Side-chain swaps in a nanobody against shikimate kinase

The starting design was a 119-residue nanobody (VHH) modelled against helices and loops of shikimate kinase from Xanthomonadaceae, with its third binding loop, CDR3, supplying much of the contact. The structures and outcomes described here all came from computation, and none was checked by experiment.

Target sequence: MGRSVRMAAFSRIKIAGMNPAPHLVLVGPMGAGKTSIGRRIAARLGLPFTDMDAAIEERAGTKVALIFEVEGEAGFRAREREMLAELLLHTPSGVIATGGGVVLDADNRRLLQAHAFVVHLDLGVDGQLERLARDRTRPLLQRPDREAVLHSLAGERGGLYAEIADLRFSTEGMAAHDAALRLARLVDGQWQRSEAAA

Starting design: EVQLVESGGGVVQPGGSLRLSCAASGFTVSNYFMSWVRQAPGKGPEWVSSILGPSDIRLYADSVKGRFTISRDNSKNTLYLQMNSLRPEDTALYYCAKENVDLLFSIYSSQGTLVTVSS

Predicted complex (target, then binder):
Amino acid sequence: MGRSVRMAAFSRIKIAGMNPAPHLVLVGPMGAGKTSIGRRIAARLGLPFTDMDAAIEERAGTKVALIFEVEGEAGFRAREREMLAELLLHTPSGVIATGGGVVLDADNRRLLQAHAFVVHLDLGVDGQLERLARDRTRPLLQRPDREAVLHSLAGERGGLYAEIADLRFSTEGMAAHDAALRLARLVDGQWQRSEAAA
Amino acid sequence: EVQLVESGGGVVQPGGSLRLSCAASGFTVSNYFMSWVRQAPGKGPEWVSSILGPSDIRLYADSVKGRFTISRDNSKNTLYLQMNSLRPEDTALYYCAKENVDLLFSIYSSQGTLVTVSS
């Protein structure tokens, strides 16, 4: 009884690109198109779509910005962890768009690897700046340090997205409709859909 | 609860120095992007300097490069701005900020610390 793990307990191991998984999950930086592309993919596949930040807002009865203000980042991250676990473990198969920081938590990364076909929607900092240029609701995007902030964020998180991704897909230079069509073809060839565990 | 309390302002002659402090509670300063922002009388907010999370990259507005240094003391959970070679145009109310990089907005200290550079 010296070994803590039996081989029969490993009958299902996630293998990148060839894993059966009940959920398709989009990860990546802000501006990469997770919500717009995710909604289109879900419609094409006949699956429900969940924007995880919107789901957190609905459960909390308030906007994410107010959650950060009142409960701090720790409060938001706790709600994010709980929502992700619920969606992956207790909700029917679907397409999920996540916030850019979901990958910071190691437990979240483990759950994603075990229960989802993970698509990393990649977009460089120049692309982020271009797509977010008209967003007047985010004052940090109007500051001179915005590019350096986005580069530092990409450096911090880029490896984490890559670590868990089953498929990396660049949205650089693509409209959401075109990106969704191309991604759907790749997903059809690589994602073995399964039912969510009971 | 996130709280940011700044101090260290005062009246100083041109060419003088001041060190501003921003004591943080409710989060660990070294884990976040932190900034100094100032607002001169009758003007809008002006970004001054940032220190970026665990990478410790330090950024400065052109108007303060070479004169100001941002730093932090993780043991005291405190952000600093060393201001040297002060000029009358540096006169402003200085705020520290915790950056929310997921929503791209800032959480500022509530009161600010006044720096007046005058002869």

Residues are numbered sequentially along each chain, with no antibody scheme. In CDR3, L103 lay against the target's V64, A65 and F68, and L104 against its M30, R138, L140 and L141. The binder's K98, E99 and D102 formed salt bridges with target E73, R143 and the R77/R157 pair, respectively. Elsewhere, binder Y32 hydrogen-bonded to target E73, binder F33 rested on target V149 and S152, and the binder's S35, W47 and S50 met the target loop from R143 to D145. Each mutant was made from the working design, the best one so far, and compared with it.

The L103P/L104I mutant was dropped, as it was predicted to bind worse. Both leucines had made backbone hydrogen bonds, to target R138 and L140 respectively, and the mutant could not be placed reliably. Proline lacks an amide hydrogen and isoleucine branches next to the backbone, so either may have disturbed the loop.

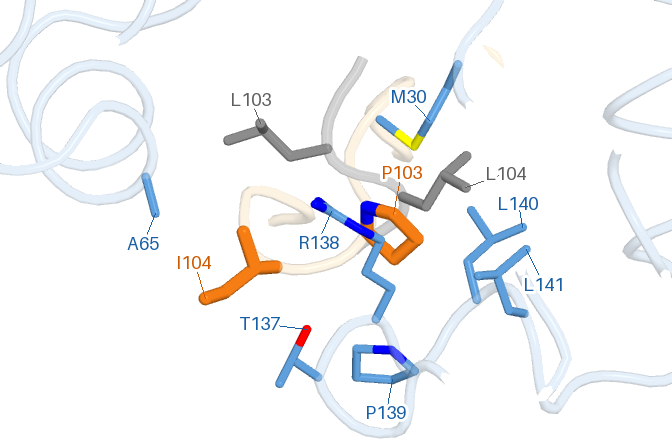
L103P and L104I laid onto the earlier pose near target M30, A65, R138 and L140, with old side chains gray, new ones orange and target residues blue. In every panel, a dashed line is a polar contact in that particular model; the text follows the consensus of the predictions, so the two can differ.

For S50H with L104W, the computed consequence was weaker binding. Binder S50 had hydrogen-bonded to target D145, and binder L104 had occupied a largely nonpolar patch. No trustworthy pose emerged; both replacements were bulkier, so crowding at either site was plausible.

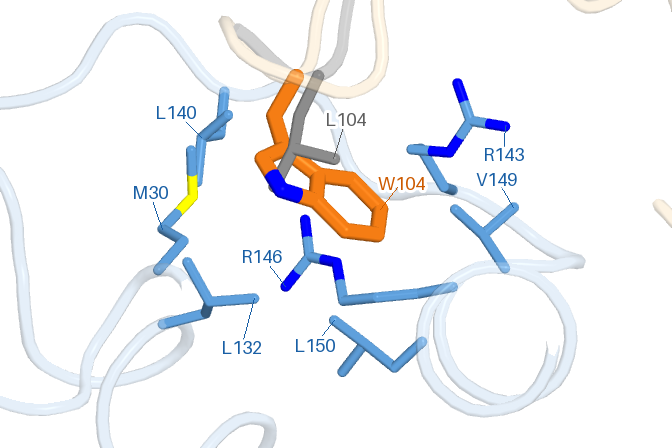
L104W with target M30, L132, L140 and R143.

The predicted interaction between the target and the S55K/F105E mutant benefited, and this became the working design. Binder F105 had only grazed target A65, F68, P139 and L140, and the glutamate just brushed A65. Position 55 gave up a faint contact with target S152, and binder L104 lost its backbone hydrogen bond to target L140. Charged side chains may have suited these peripheral sites, but the contacts did not explain the gain.

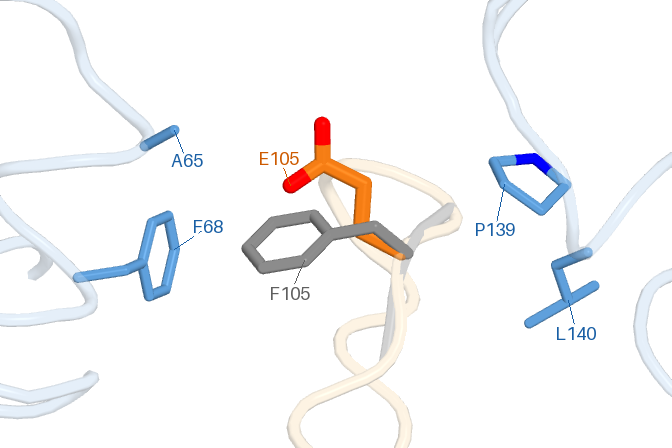
F105E with target A65, F68, P139 and L140.

For the K55S/L103I/I107L mutant, modelled binding deteriorated sharply. Of the three binder residues replaced, only L103 had held the target steadily, at V64, A65, F68 and R138. That made its altered branching a suspect, although without a dependable pose the swaps could not be separated.

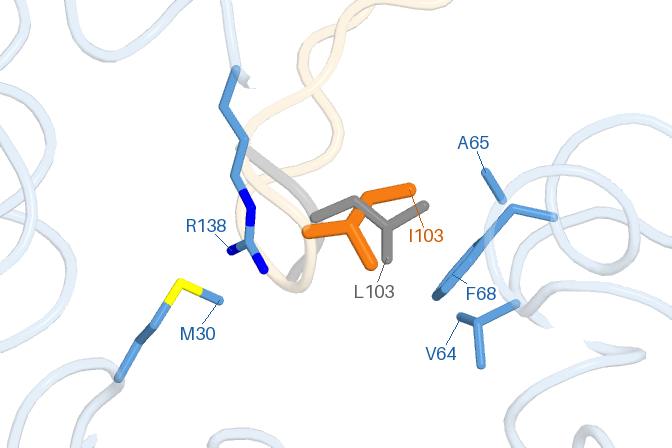
L103I with target V64, A65, F68 and R138.

With F33W and D102T engineered in, the nanobody was expected to be a far looser partner. Threonine removed the charge that had paired with target R77 and R157, while tryptophan put a larger ring where phenylalanine had met target V149, S152 and E156. Either could have been costly, and the mutant's placement was uncertain.

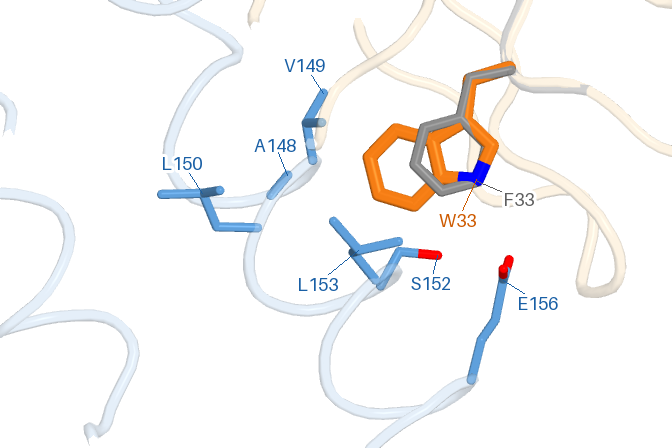
F33W laid onto the earlier pose beside target V149, S152, L153 and E156.

The P54S/L104I mutant was dropped, with much worse predicted binding. Binder P54 had leaned on target E156, and binder L104 on target M30, R138, L140 and L141. No clear pose was found. Losing proline's rigidity or leucine's shape may have been responsible.

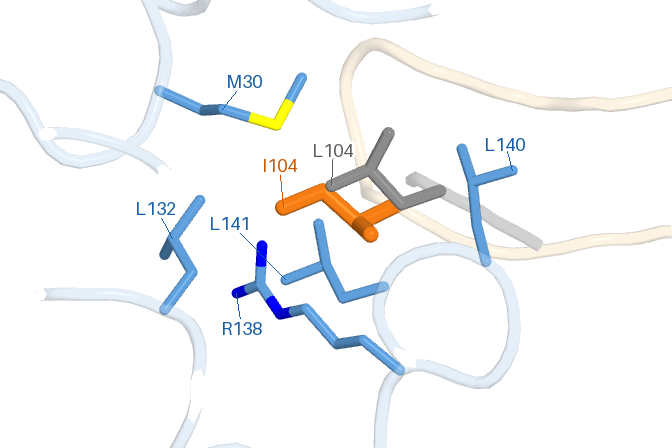
L104I with target M30, R138, L140 and L141.

For F33Y, the computed consequence was improved binding, and the swap joined the working design. The ring kept its contacts with target V149, S152 and E156, and gained hydrogen bonds to S152, E156 and the backbone of L153 on the same helix. As the only swap, it earned the credit: the added hydroxyl apparently satisfied polar groups beside a surface that the ring already fitted.

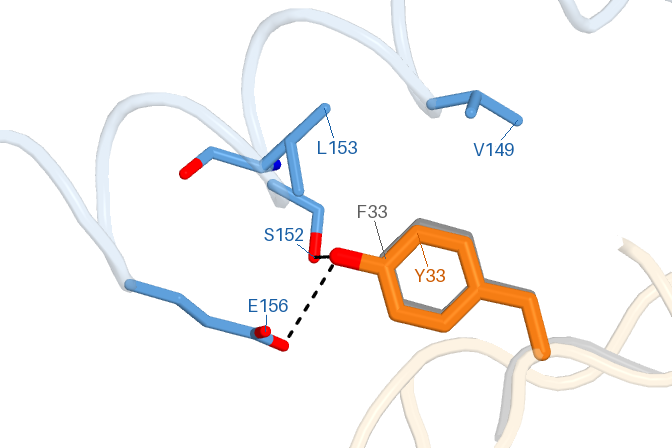
F33Y with target V149, S152, L153 and E156.

The modelled interaction between the target and the L103I/E105F mutant suffered. Isoleucine kept target A65, F68 and the hydrogen bond to R138, but no longer reached V64. The restored phenylalanine settled against target P139. Leucine's reach may have mattered more than this new contact, though removing the glutamate could also have contributed.

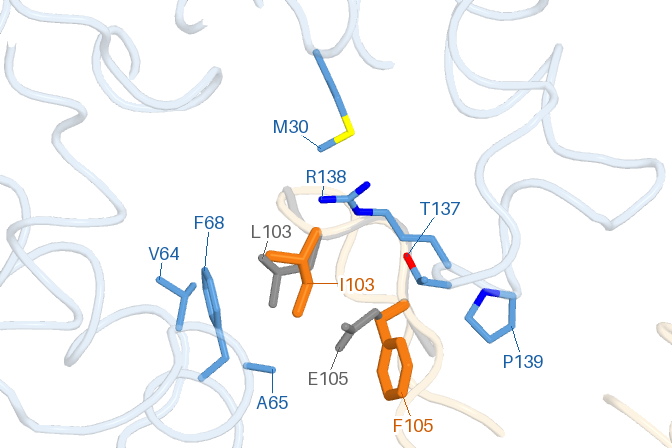
L103I and E105F with target V64, A65, F68, R138 and P139.

For the L59Q/L104I mutant, predicted binding deteriorated greatly. Binder L59 had made a nonpolar contact with target A148, and binder L104 with target M30, R138 and L141. Once again a mutant containing L104I had no reliable pose, which suggested a need for leucine's shape, although that swap never appeared alone.

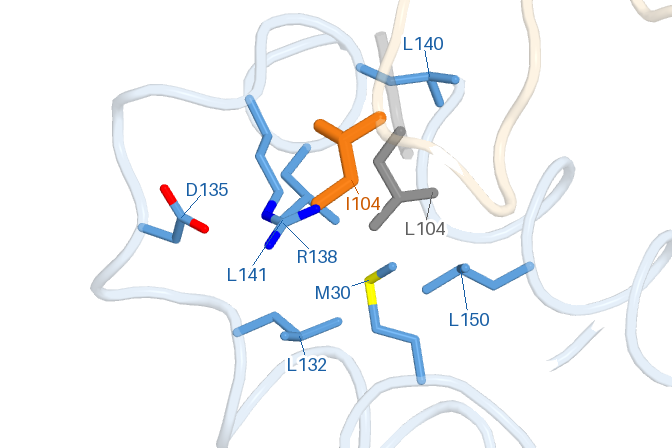
L104I laid onto the earlier pose among target M30, R138, L140 and L141.

With S30R and I107Q engineered in, the nanobody was expected to be a tighter partner, and both were carried forward. Neither position touched the target consistently before or after, so the contacts left the gain unexplained. Both swaps did put long polar side chains on the binder.

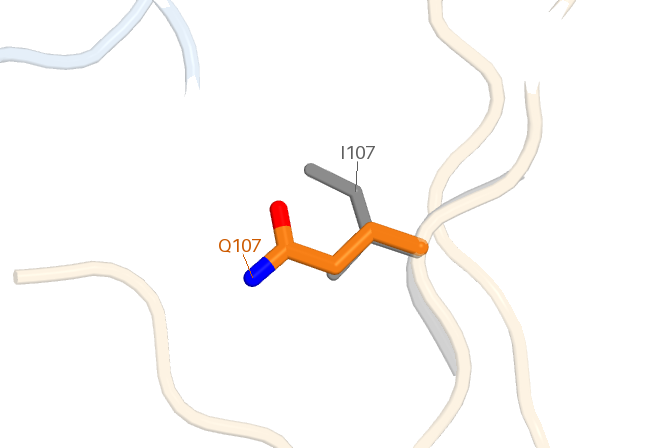
I107Q, with no target residue close enough to be drawn.

The N31D/I57T mutant was dropped, being predicted to bind far worse. The new aspartate came just within reach of target E73, and position 57 lost a light touch on target S152. Binder Y32 shifted its hydrogen bond to the backbone of target E73, while binder Y33 lost its bond to target L153 and its packing against E156. Repulsion between the aspartate and target E73 may have displaced this loop.

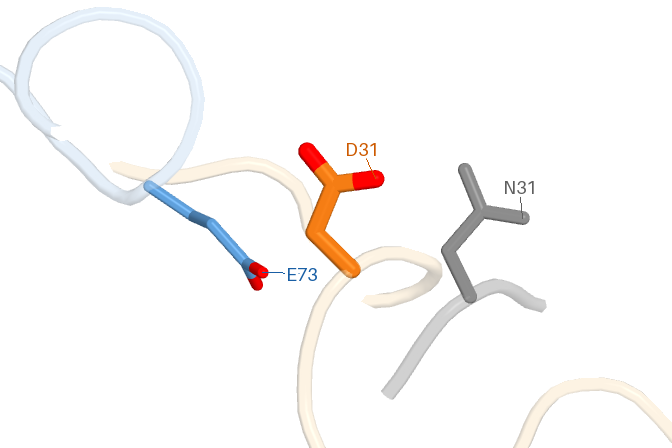
N31D with target E73.

For Y32F with Y33L, the computed consequence was much weaker binding. The swaps removed both hydroxyls, from tyrosines that had hydrogen-bonded to target E73 and to target S152, L153 and E156, respectively. Position 33 also lost its ring. The earlier gain from F33Y pointed to that site, but the complex was too uncertain to confirm it.

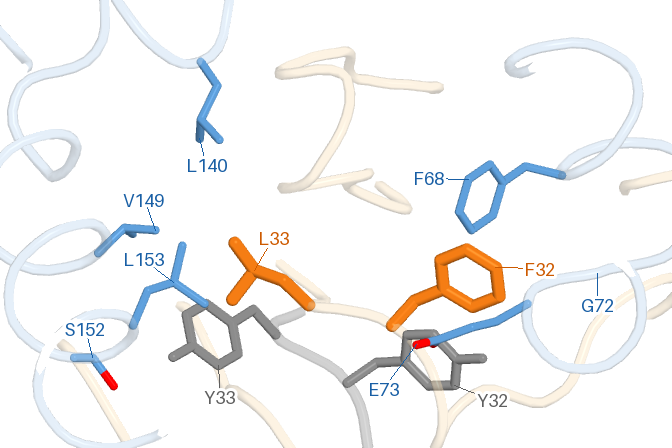
Y32F and Y33L with target E73, V149, S152 and L153.

The predicted interaction between the target and the Y32S/P54R/I57T mutant benefited greatly, making it the working design. Serine gave up the tyrosine's contacts with target E73, and threonine made no lasting contact. Binder R54 hydrogen-bonded to target E156 through its backbone, so replacing proline may have mattered more than adding charge. The binder's Y33 and E105 gained packing against target L153 and P139, and its L104 recovered the backbone bond to target L140. The whole interface seemed to have settled better, with no single swap shown to be the cause.

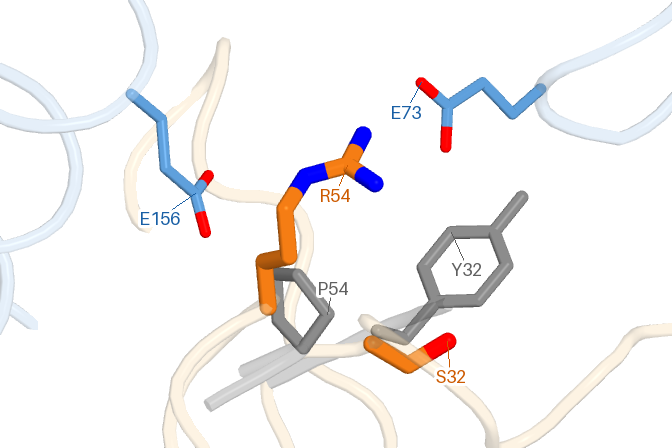
Y32S and P54R with target E73 and E156.

For the S32Y/D56G mutant, modelled binding deteriorated steeply. Tyrosine regained its hydrogen bond and packing with target E73, but the binder's R54 and L104 lost their backbone bonds, and its L52 left target A148. Restoring one contact may have pulled the binder off others. Position 56 stayed clear of the target, though glycine could have loosened its loop.

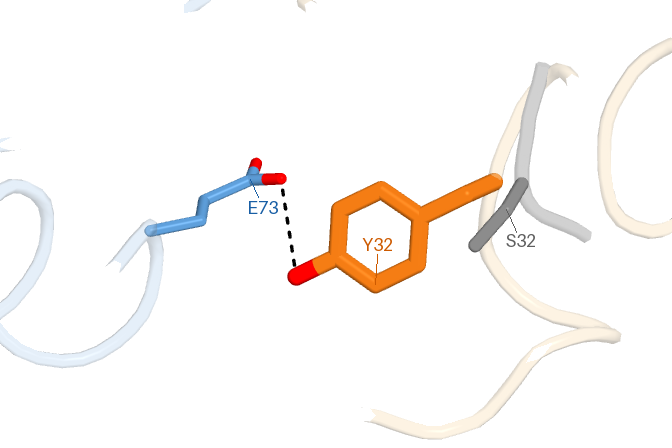
S32Y with target E73.

With L52M and K98Y engineered in, the nanobody was expected to be a much looser partner. Methionine retained target A148, V149 and S152, and position 98 only skimmed target E73 before and after. The visible change was at binder Y33, which left target S152 and L153 and hydrogen-bonded to R143 and D145 instead, suggesting an indirect cost.

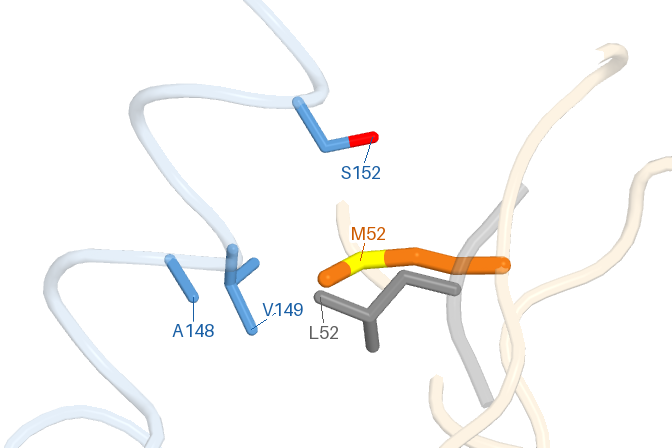
L52M with target A148, V149 and S152.

The Y33F/S106E mutant was dropped for worse predicted binding. Phenylalanine kept the packing against target V149, S152, L153 and E156 but lost the hydrogen bonds to S152 and E156. Position 106 remained at the fringe of target L140. The missing hydroxyl was the likelier cause, in agreement with F33Y.

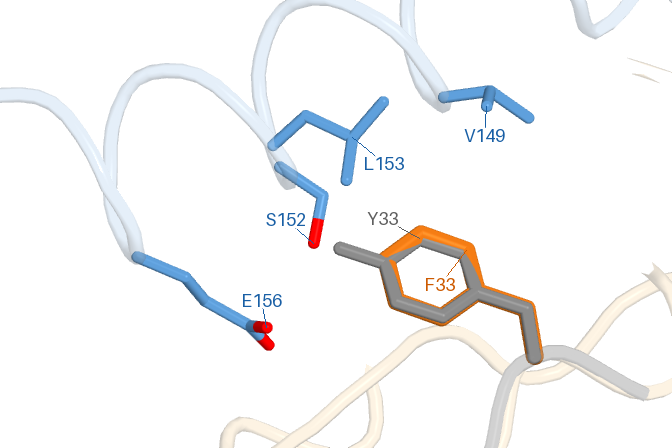
Y33F with target V149, S152, L153 and E156.

For R54N, E99W and N100F together, the computed consequence was a large loss of binding. Asparagine at 54 preserved the backbone bond to target E156, and phenylalanine at 100 still met target F68. Tryptophan, however, merely lay against target R143, giving up the salt bridge and the L140 contact. Binder W47 also lost target R143 and D145, and binder L52 lost target S152. Breaking the charge pair plausibly unsettled its neighbours.

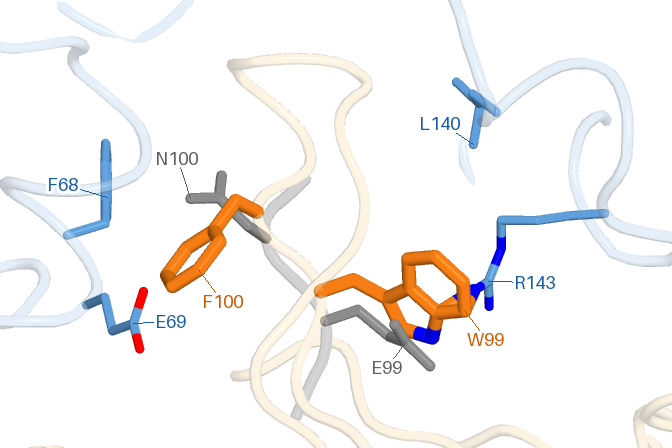
E99W and N100F with target F68, L140 and R143.

The modelled interaction between the target and the R54Y/V101T/L103N mutant suffered badly. Tyrosine traded the backbone bond for packing against target G155 and E156, and threonine kept target L153. Asparagine lost target V64, A65 and F68 and scarcely reached R138, as might be expected of a polar group on a nonpolar patch. Binder Y33 again left target S152 and L153, bonding to D145 and R146.

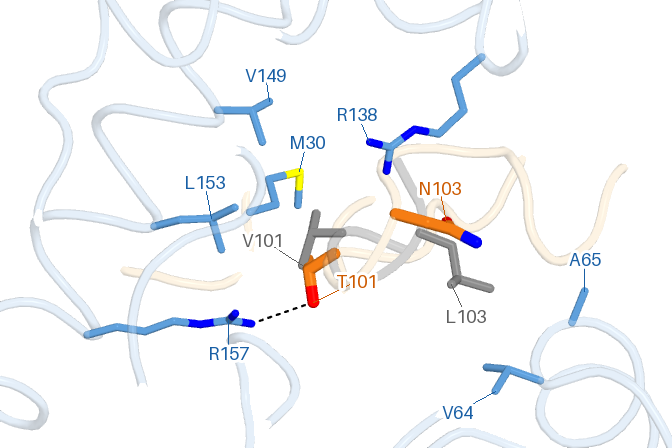
V101T and L103N with target V64, A65, R138 and L153.

The best design overall was the working design that emerged from Y32S/P54R/I57T. It carried S30R, Y32S, F33Y, P54R, S55K, I57T, F105E and I107Q, had a confidently modelled interface, and was predicted to bind far better than the start.

Final design: EVQLVESGGGVVQPGGSLRLSCAASGFTVRNSYMSWVRQAPGKGPEWVSSILGRKDTRLYADSVKGRFTISRDNSKNTLYLQMNSLRPEDTALYYCAKENVDLLESQYSSQGTLVTVSS

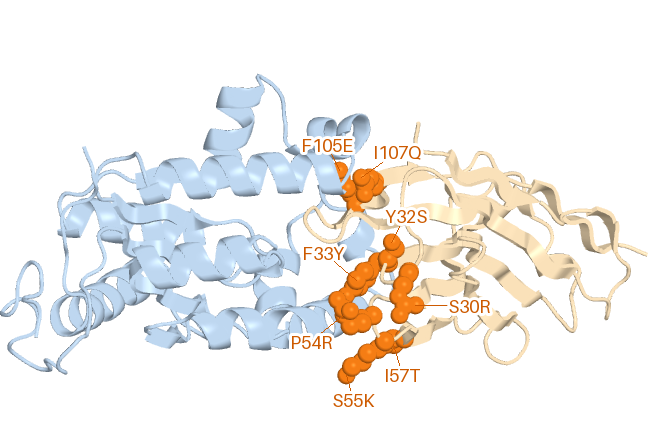
The whole final complex, with the target pale blue, the binder pale orange and side chains that differ from the start as orange spheres.

The predictions favored a binder with leucines at 103 and 104, the first against the target's V64, A65 and F68 and the second against its M30, R138, L140 and L141, each also making a backbone hydrogen bond. They favored keeping acids at binder 99 and 102, opposite target R143 and R77/R157. The clearest preference was for tyrosine at binder 33, whose ring covered the target helix from V149 to E156 while its hydroxyl bonded to S152 and E156. The binder's S35, W47 and S50 held the target loop from R143 to D145, and its nonpolar L52, L59 and V101 lined the adjoining helix.

Around that core, the predictions favored a small residue at binder 32 together with arginine at 54 and threonine at 57, and polar residues at 30, 55, 105 and 107, all on the evidence of combined swaps. In the final model, the binder's Q107 and Y108 also hydrogen-bonded to the target backbone at F68. The changes to avoid, likewise inferred from combinations, were isoleucine or the other replacements tried at 103 and 104, loss of either core acid, loss of the hydroxyl at 33, and a new acid near target E73. Added bulk or an extra contact generally accompanied weaker predicted binding when established contacts were lost elsewhere.